# An antibody against the arginine face of methylmalonyl-CoA epimerase

An arginine stood out on one strand of our target, a bacterial methylmalonyl-CoA epimerase. Nearby lay a second arginine on a loop, a glutamate on a helix, and strands bearing histidines, glutamates and hydrophobic side chains.

The target sequence was: MLALDHVGIAVRHLSDAARVYETLLGLTITERYELPAEGVRIAFVRSGAVDLEFLEPVGDGGPLATFLATRGPGLHHVAFRVPDLKAALAAAVAGGATPVEPAPRRGARGSLIAFLHPSTAGGVLVELVER

The starting antibody Fv was: VH: QVQLVQSGAEVKKPGASVKVSCKASGYTFTDHGLNWMRQAPGQGLEWMGWINPNNGKATYADKFQGRVTFTLDTSISTAYMELSRLRSDDTAVYYCARDFDLLYSSTPDKWGQGTLVTVSS VL: DVVMTQSPLSLPVTLGQPASISCRSSQSLLSGFGKNYLHWYLQKPGQSPQLLIYLASIRAWGVPDRFSGSGSGTDFTLKISRVEAEDVGVYYCMQNLYLPDTFGQGTKLEIK

In silico complex, binder last:
């Protein structure tokens, strides 16, 4: 049984997320940081056991900026926690999913991750994370 | 200032085990993954694996699977690497290294000073 | 495992002259999100490795701008525009898109 780990949400500005989630909904931004070399600002909001991960592009280039330009702000990806990523990815591929990279890869904070391409995951970018 | 301070050099006989410690300071220990690498004398670097400090889950390179164990003591911000059934070709400097986080990845940025393990009969 | 091949393995250079190191991977290191997971490290004599360049082209904090990285996919280059005495050491490329993380053999840079 897979647990939802987080939901990634593309926004034009992190302040848009703060207005909705902090001011209107009374949730708390638990973490903010910036990856300027990668052209992104990030904020997390904890909702129960699940994080909302807000992604703001810095500058006009890159995949996140392209996402916003073509699809507008909104859901970017969903991430599910798995106990064994290698096994979970193999099962997903056997079931017809196309991974974005052909094998598990290093994620942040000592995690392992893999992404399933939206074309074979119902139009949604799916992340599998072992943490 | 981020520091990783490793335990001192060890001399071991073939068949023994060695446990190297890596004490972290200057950052929140559980916010960054921790790698173990080694470097045989006159040779290049080799990745042994890494450990998630939040849950203690380790990933090992296949070459070391079954001989190496990574553990943590988060109360003292310390990681350990234990290598068993030592052979002469395990003689190397062993490094711990903290991950620098990227958006969907990480890479080692801060390395310990290294621990020389010499395996000789 | 992804094999990383560096050339040259030995690089004697005159102070003040440029240097160039090549790194080739057996698989593409370009992720589905447009980043190349190729990094460069310098190990100075008697020291631990230090990060120089990450994501193929981004200088780590405090790294002089005479260092630059370029390339994409399977072919990558580290350049030093003017070699200084402090640049002596062994340069490693490393990939971490696919486990296990793998290093090139190293390029020893020396002042001749």
């Amino acid at each position: 049984m897979l647990a939802l780990d987080h939901v990634g949400i593309a926004v034009r500005h992190l302040s848009d997320a703060a207005r909705v989630y902090e001011t209107l909904l009374g949730l708390t931004i638990t973490e903010r940081y910036e990856l300027p070399a990668e052209g992104v600002r990030i904020a997390f909001v904890r909702s129960g056991a699940v994080d909302l991960e807000f992604l703001e592009p810095v500058g006009d280039g890159g995949p996140l900026a392209t996402f916003l330009a073509t699809r507008g702000p909104g859901l970017h990806h969903v991430a599910f926690r798995v106990p064994d990523l290698k096994a979970a990815l193999a099962a997903a591929v056997a079931g017809g999913a196309t991974p974005v990279e052909p094998a598990p890869r290093r994620g942040a904070r000592g995690s392992l991750i893999a992404f399933l391409h939206p074309s074979t995951a119902g139009g949604v970018l799916v992340e599998l994370v072992e943490r | 200032q981020v520091q990783l301070v490793q335990s001192g050099a060890e001399v071991k006989k073939p068949g023994a085990s060695v446990k190297v410690s890596c004490k972290a300071s200057g950052y929140t220990f559980t916010d960054h993954g921790l790698n173990w690498m080694r470097q045989a004398p006159g040779q290049g670097l080799e990745w042994m694996g890494w450990i998630n400090p939040n849950n203690g889950k380790a990933t090992y390179a296949d070459k070391f699977q079954g001989r190496v164990t990574f553990t943590l003591d988060t109360s003292i911000s310390t990681a350990y690497m234990e290598l068993s059934r030592l052979r002469s070709d395990d003689t190397a400097v062993y490094y711990c290294a903290r991950d620098f986080d990227l958006l969907y990845s990480s890479t080692p940025d801060k390395w310990g000073q290294g621990t020389l393990v010499t395996v000789s009969s | 495992d992804v094999v990383m091949t560096q050339s040259p393995l030995s690089l004697p250079v005159t102070l003040g002259q440029p240097a160039s190191i090549s790194c080739r991977s057996s698989q593409s290191l370009l992720s589905g999100f447009g980043k190349n997971y190729l990094h460069w490290y310098l190990q100075k004599p008697g020291q631990s490795p230090q990060l120089l360049i990450y994501l193929a082209s981004i200088r780590a904090w405090g790294v002089p701008d005479r260092f630059s990285g370029s390339g994409s996919g399977t072919d990558f280059t580290l350049k030093i525009s003017r070699v200084e005495a402090e640049d002596v050491g062994v340069y490693y490329c490393m990939q971490n898109l696919y486990l296990p993380d793998t290093f090139g053999q190293g390029t020893k840079l020396e002042i001749k």

Every structure and every shift in binding described here came from computation, and none was checked by experiment. Numbering runs sequentially along each chain, not by an antibody scheme. Antibody residues carry VH or VL, and residues with neither belong to the target, including that strand arginine, Arg106.

## Around Arg106 and Arg109

Round 1 made VH p.Asp99Tyr in CDR-H3, which was predicted to weaken binding severely. The aspartate had formed a salt bridge with target Arg106, and with tyrosine the complex could not be placed reliably. A bulky, neutral ring was presumably a poor substitute for a compact negative charge.

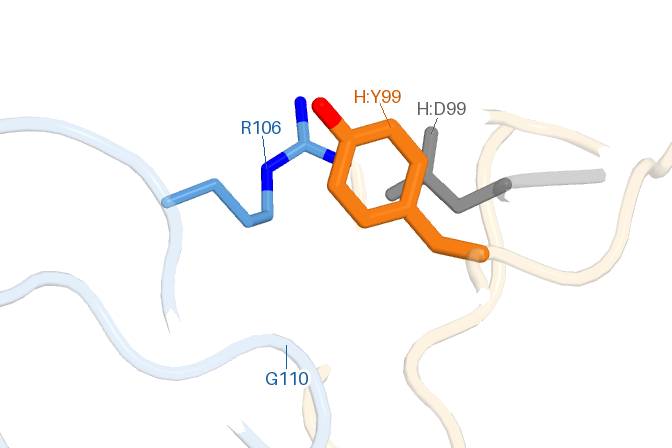
VH p.Asp99Tyr is shown near target Arg106 and Gly110, with the old side chain gray, the new one orange and target residues blue. The close-ups each come from a single predicted structure, whose polar contacts are dashed; only those that persist from model to model count as bonds in the text.

In round 2, VH p.Trp50Thr/VH p.Thr59Phe/VL p.Ser31Asn was predicted to be highly damaging relative to the start. In CDR-H2, VH Trp50 had rested against target Arg106, Gly110, Ser111 and Leu112. VH Thr59 had only grazed Leu112, as VL Ser31 had Glu101 and Arg105. No dependable arrangement emerged for the variant. Losing the broad indole surface was a plausible cause, but the mutations were not separated.

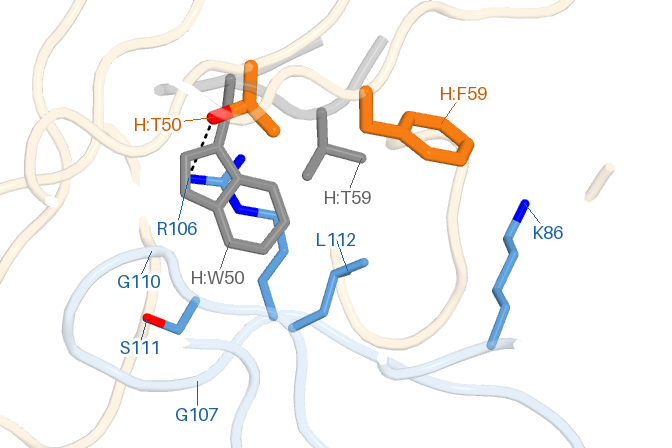
VH p.Trp50Thr/VH p.Thr59Phe appears beside target Arg106, Gly110, Ser111 and Leu112.

VH p.Ser106Ala, in round 3, was predicted to be neutral. This CDR-H3 serine had hydrogen-bonded to the backbone of target Gly107. Alanine merely brushed Arg106 and Gly107, while VL Asp101 gained packing against Arg106. The hydroxyl seemed dispensable, but its removal brought no advantage and was not kept.

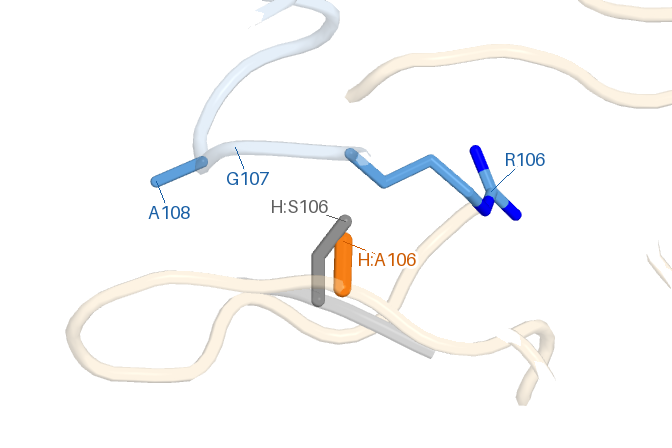
VH p.Ser106Ala is drawn with target Arg106, Gly107 and Ala108.

Round 4 brought VL p.Asp101Gly in CDR-L3, computed to be strongly unfavorable. Like VH Asp99, this aspartate had paired with target Arg106, and without it the binding geometry became uncertain. An arginine can engage carboxylates along different edges, and here it apparently needed one from each chain.

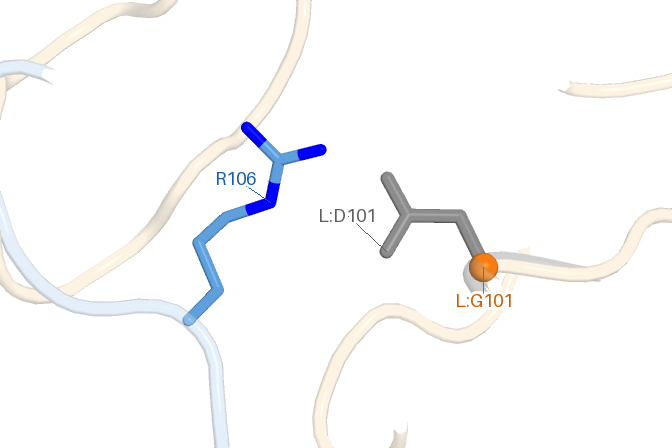
VL p.Asp101Gly is laid onto the earlier design's pose beside target Arg106.

With VH p.Asp101Gly in round 5, the antibody was predicted to bind far worse. This CDR-H3 aspartate had lain against target Ala108 and Arg109, holding the arginine by a salt bridge and a hydrogen bond to its backbone. The variant yielded no trustworthy model. Glycine removed the charge and may also have loosened the loop.

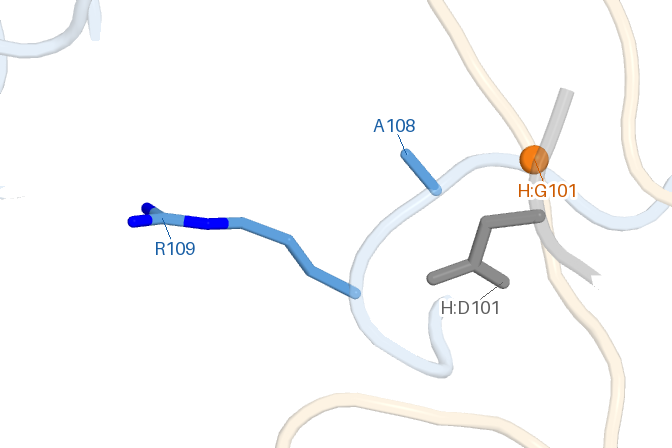
VH p.Asp101Gly is shown with target Ala108 and Arg109.

## The helix at Glu38

The start was still the best design so far when round 6 introduced VL p.Leu55Arg, which was predicted to be severely deleterious. The CDR-L2 leucine had leaned on target Glu38. You might expect arginine to suit a glutamate neighbor, but no reliable structure supported that pairing. Perhaps the long, charged side chain could not fit where leucine had.

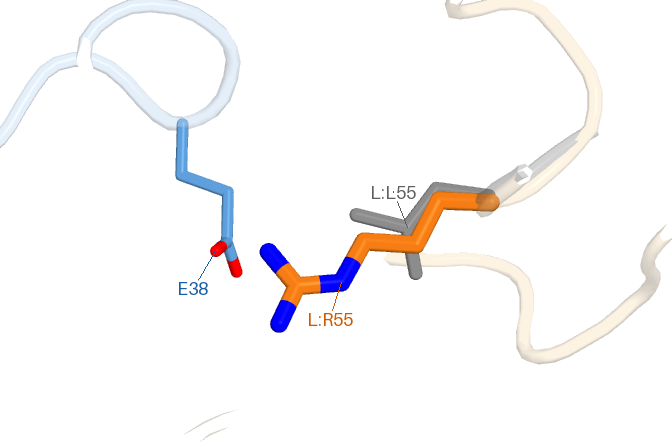
VL p.Leu55Arg is superimposed on the earlier design's pose near target Glu38.

Round 7, VH p.Leu102Asp, was predicted to weaken binding greatly. This CDR-H3 leucine had also contacted target Glu38, and the variant's placement was unresolved. Repulsion between carboxylates, together with the loss of nonpolar surface, offered a likely explanation.

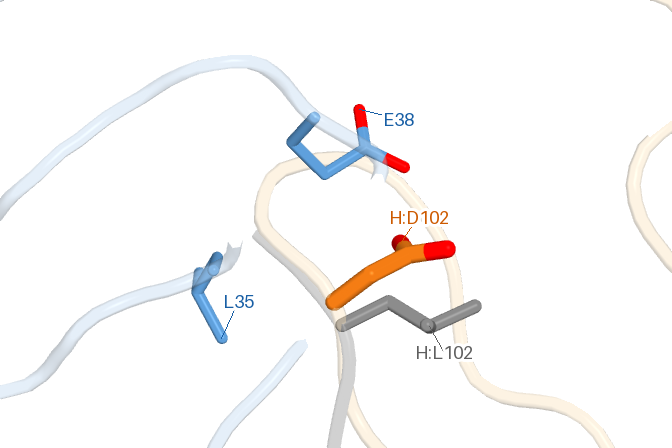
VH p.Leu102Asp appears with target Leu35 and Glu38.

## The strands beneath CDR-H3 and the neighboring loop

In round 8, VH p.Tyr104Trp was predicted to strengthen binding. Tyrosine had sat against target His77 and Phe115, with its backbone hydrogen-bonded to Arg105. Tryptophan preserved those contacts and reached Leu55 and His76 as well, suggesting that the larger ring covered the strands more fully. Elsewhere, VL Phe33 picked up Val100, and VH Leu103 lost Ile42. This became the best design so far.

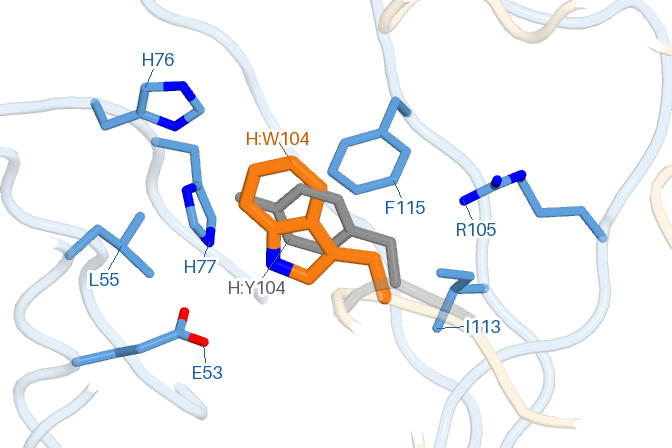
VH p.Tyr104Trp is shown among target Leu55, His76, His77, Arg105 and Phe115.

On that background, round 9 made VH p.Leu103Gly, computed to be very unfavorable. The leucine's side chain had met target Val40 while its backbone hydrogen-bonded to Glu38. Glycine could in principle keep such a bond, so lost hydrophobic bulk or added flexibility seemed the likelier problem, though the model was too uncertain to say.

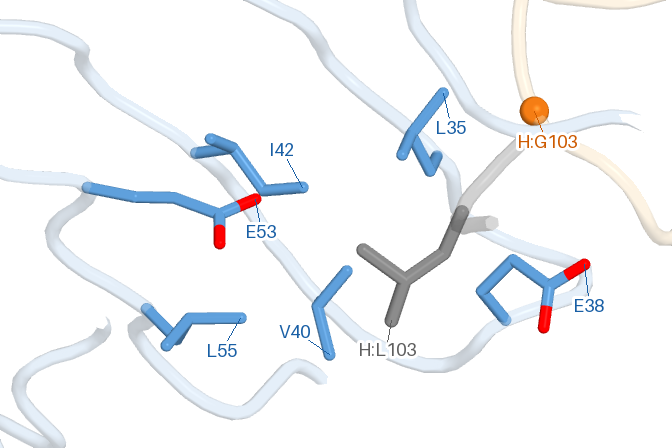
VH p.Leu103Gly is drawn near target Leu35, Glu38, Val40 and Ile42.

VL p.Ser31Ile, in round 10, was predicted to be highly damaging. This CDR-L1 serine had made only glancing contact with target Glu101, and the variant had no well-defined position on the target. The contacts did not explain so large an effect.

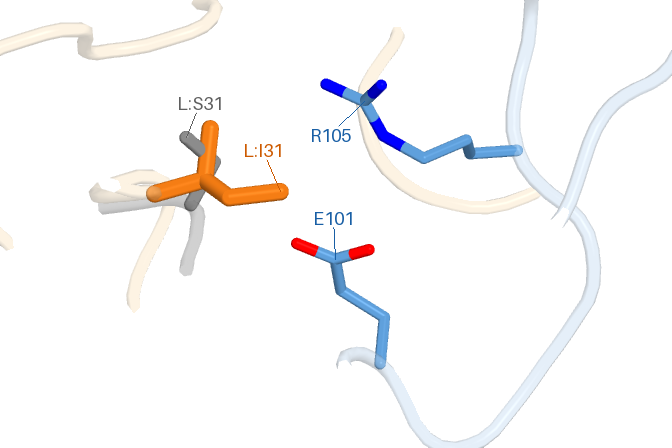
VL p.Ser31Ile is overlaid on the earlier design's pose with target Glu101 and Arg105.

Round 11 added VH p.Leu103Phe to the round 8 design, and the result was predicted to bind better. Phenylalanine retained the backbone bond to target Glu38 and the contact with Val40, and extended to Ile42 and Leu55. VH Trp104 gave up Leu55, while VH Asn54 gained a hydrogen bond to the backbone of Arg109. Together with the glycine result, this suggested that the hydrophobic patch rewarded being filled. The mutation was carried forward.

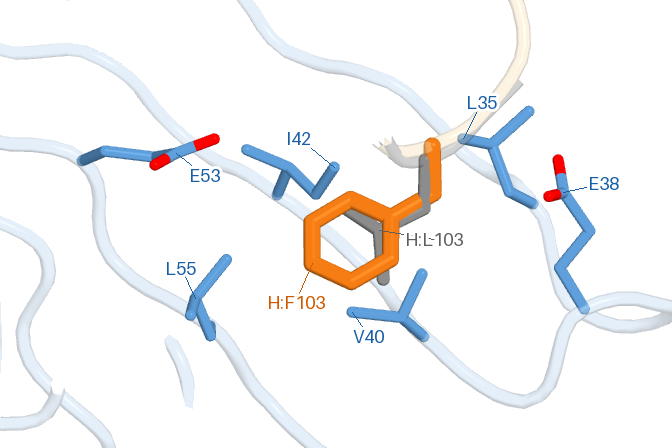
VH p.Leu103Phe appears among target Glu38, Val40, Ile42 and Leu55.

Round 12 combined VH p.Trp104Tyr/VL p.Tyr37Gln/VL p.Leu97Met and was predicted to be beneficial, giving a new best design so far. VH Trp104 had been lying against target His76, His77, Ile113 and Phe115. The restored tyrosine contacted Glu53, Ile113 and Phe115 and kept the backbone bond to Arg105. It also hydrogen-bonded to His6, Glu53, His77 and Glu127, which it had not done at the start. A hydroxyl can both donate and accept hydrogen bonds, which plausibly suited this polar cluster.

In CDR-L1, VL Tyr37 had packed against and hydrogen-bonded to target Arg105, which glutamine scarcely reached. In CDR-L3 the reverse happened: VL Leu97 had skimmed Arg105, whereas the flexible methionine settled against it and Glu101. Among other shifts, VH Ser106 gained a backbone bond to Arg106, VL Phe33 traded Val100 for His76, VH Asn54 lost its new bond, and VH Lys57 lost its salt bridge to Glu130. No single mutation could take the credit, so this did not show that tyrosine alone beat tryptophan.

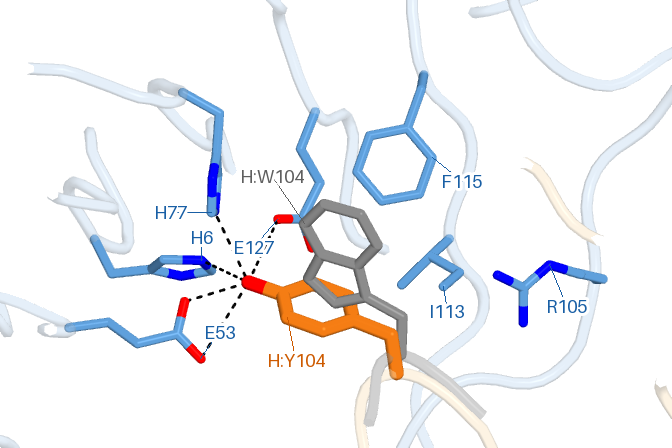
VH p.Trp104Tyr is shown with target His6, Glu53, His77, Phe115 and Glu127.

## Glu101, Phe115 and Arg106 from the VL side

Against the round 12 design, VH p.Leu102Tyr/VL p.Gly32Arg/VL p.Tyr98Val in round 13 was predicted to be tolerated, without gain. The new VH tyrosine only brushed target Glu38 and Ala108, giving up leucine's closer contact with Glu38. VL Arg32 kept glycine's backbone bond to Glu101 and added contacts with Phe115 and Leu125, while VL Val98 met Pro102 as tyrosine had. Elsewhere, the VH Lys57 salt bridge returned, VL Tyr54 bonded to Glu38, and VL Leu99 reached Pro104. Gains and losses may have canceled, and the set was not retained.

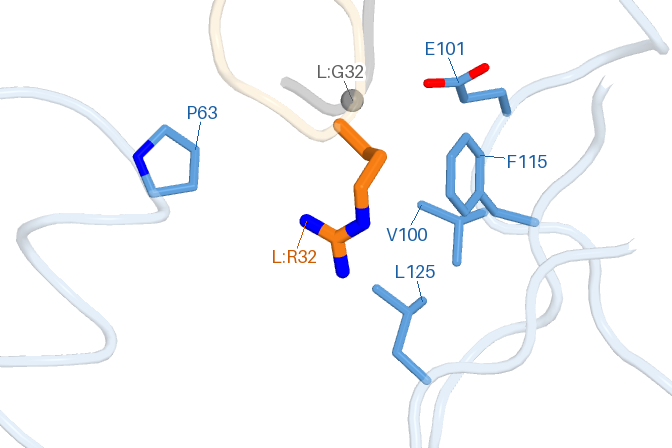
VL p.Gly32Arg is drawn near target Glu101, Phe115 and Leu125.

Round 14, VH p.Gly33His/VL p.Phe33Leu/VL p.Met97Glu, was predicted to be strongly deleterious. VH Gly33 in CDR-H1 had lightly touched target Arg109 and Gly110. VL Phe33 had rested on His76 and Phe115, and VL Met97 on Glu101 and Arg105. With no credible complex to inspect, crowding by histidine, loss of the aromatic ring and a negative charge beside Glu101 all remained possible causes.

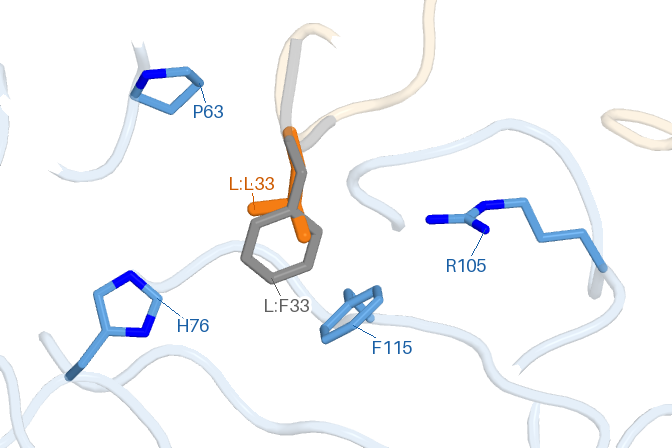
VL p.Phe33Leu is laid onto the earlier design's pose near target Pro63, His76, Arg105 and Phe115.

In round 15, VL p.Asp101Thr was predicted to weaken binding sharply. Threonine could not replace the aspartate's salt bridge to target Arg106, and the binding mode was left in doubt. Since glycine had also fared badly here, the position seemed to need the charge, beyond simply a polar side chain.

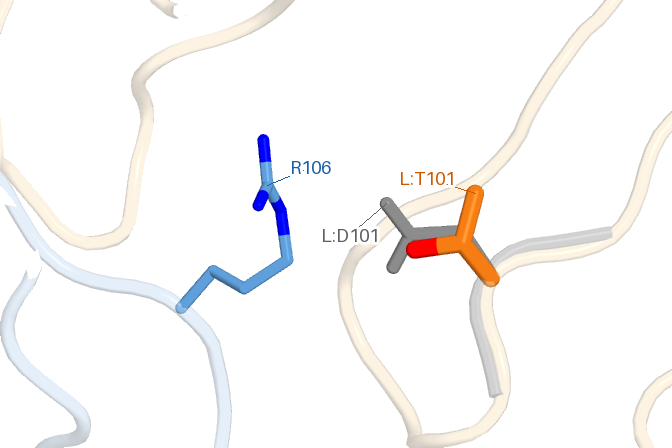
VL p.Asp101Thr is superimposed on the earlier design's pose beside target Arg106.

## The interface as a whole

The best design overall came from round 12 and was predicted to bind far better than the start. With VH position 104 back to tyrosine, its net changes were VH p.Leu103Phe/VL p.Tyr37Gln/VL p.Leu97Met.

Its sequence was: VH: QVQLVQSGAEVKKPGASVKVSCKASGYTFTDHGLNWMRQAPGQGLEWMGWINPNNGKATYADKFQGRVTFTLDTSISTAYMELSRLRSDDTAVYYCARDFDLFYSSTPDKWGQGTLVTVSS VL: DVVMTQSPLSLPVTLGQPASISCRSSQSLLSGFGKNQLHWYLQKPGQSPQLLIYLASIRAWGVPDRFSGSGSGTDFTLKISRVEAEDVGVYYCMQNMYLPDTFGQGTKLEIK

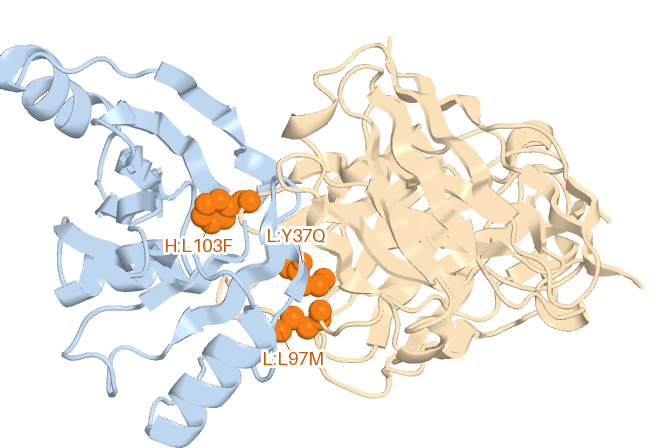
The whole final complex is shown with the target pale blue, the antibody pale orange and side chains that differ from the start as orange spheres.

So what did this target want? The predictions favored aspartates at VH 99 and VL 101 facing target Arg106, and another at VH 101 beside Arg109. VH Trp50 probably helped, although it was only changed in combination. Over the strands, they favored a large hydrophobic residue at VH 103 and an aromatic at VH 104, either tryptophan for packing or, alongside VL Gln37 and VL Met97, a hydrogen-bonding tyrosine.

Near target Glu38, they preferred leucine to arginine at VL 55, and to aspartate at VH 102. They also argued against glycine at VH 103, isoleucine at VL 31 and, most consistently, removing any of the aspartates that met Arg106 and Arg109.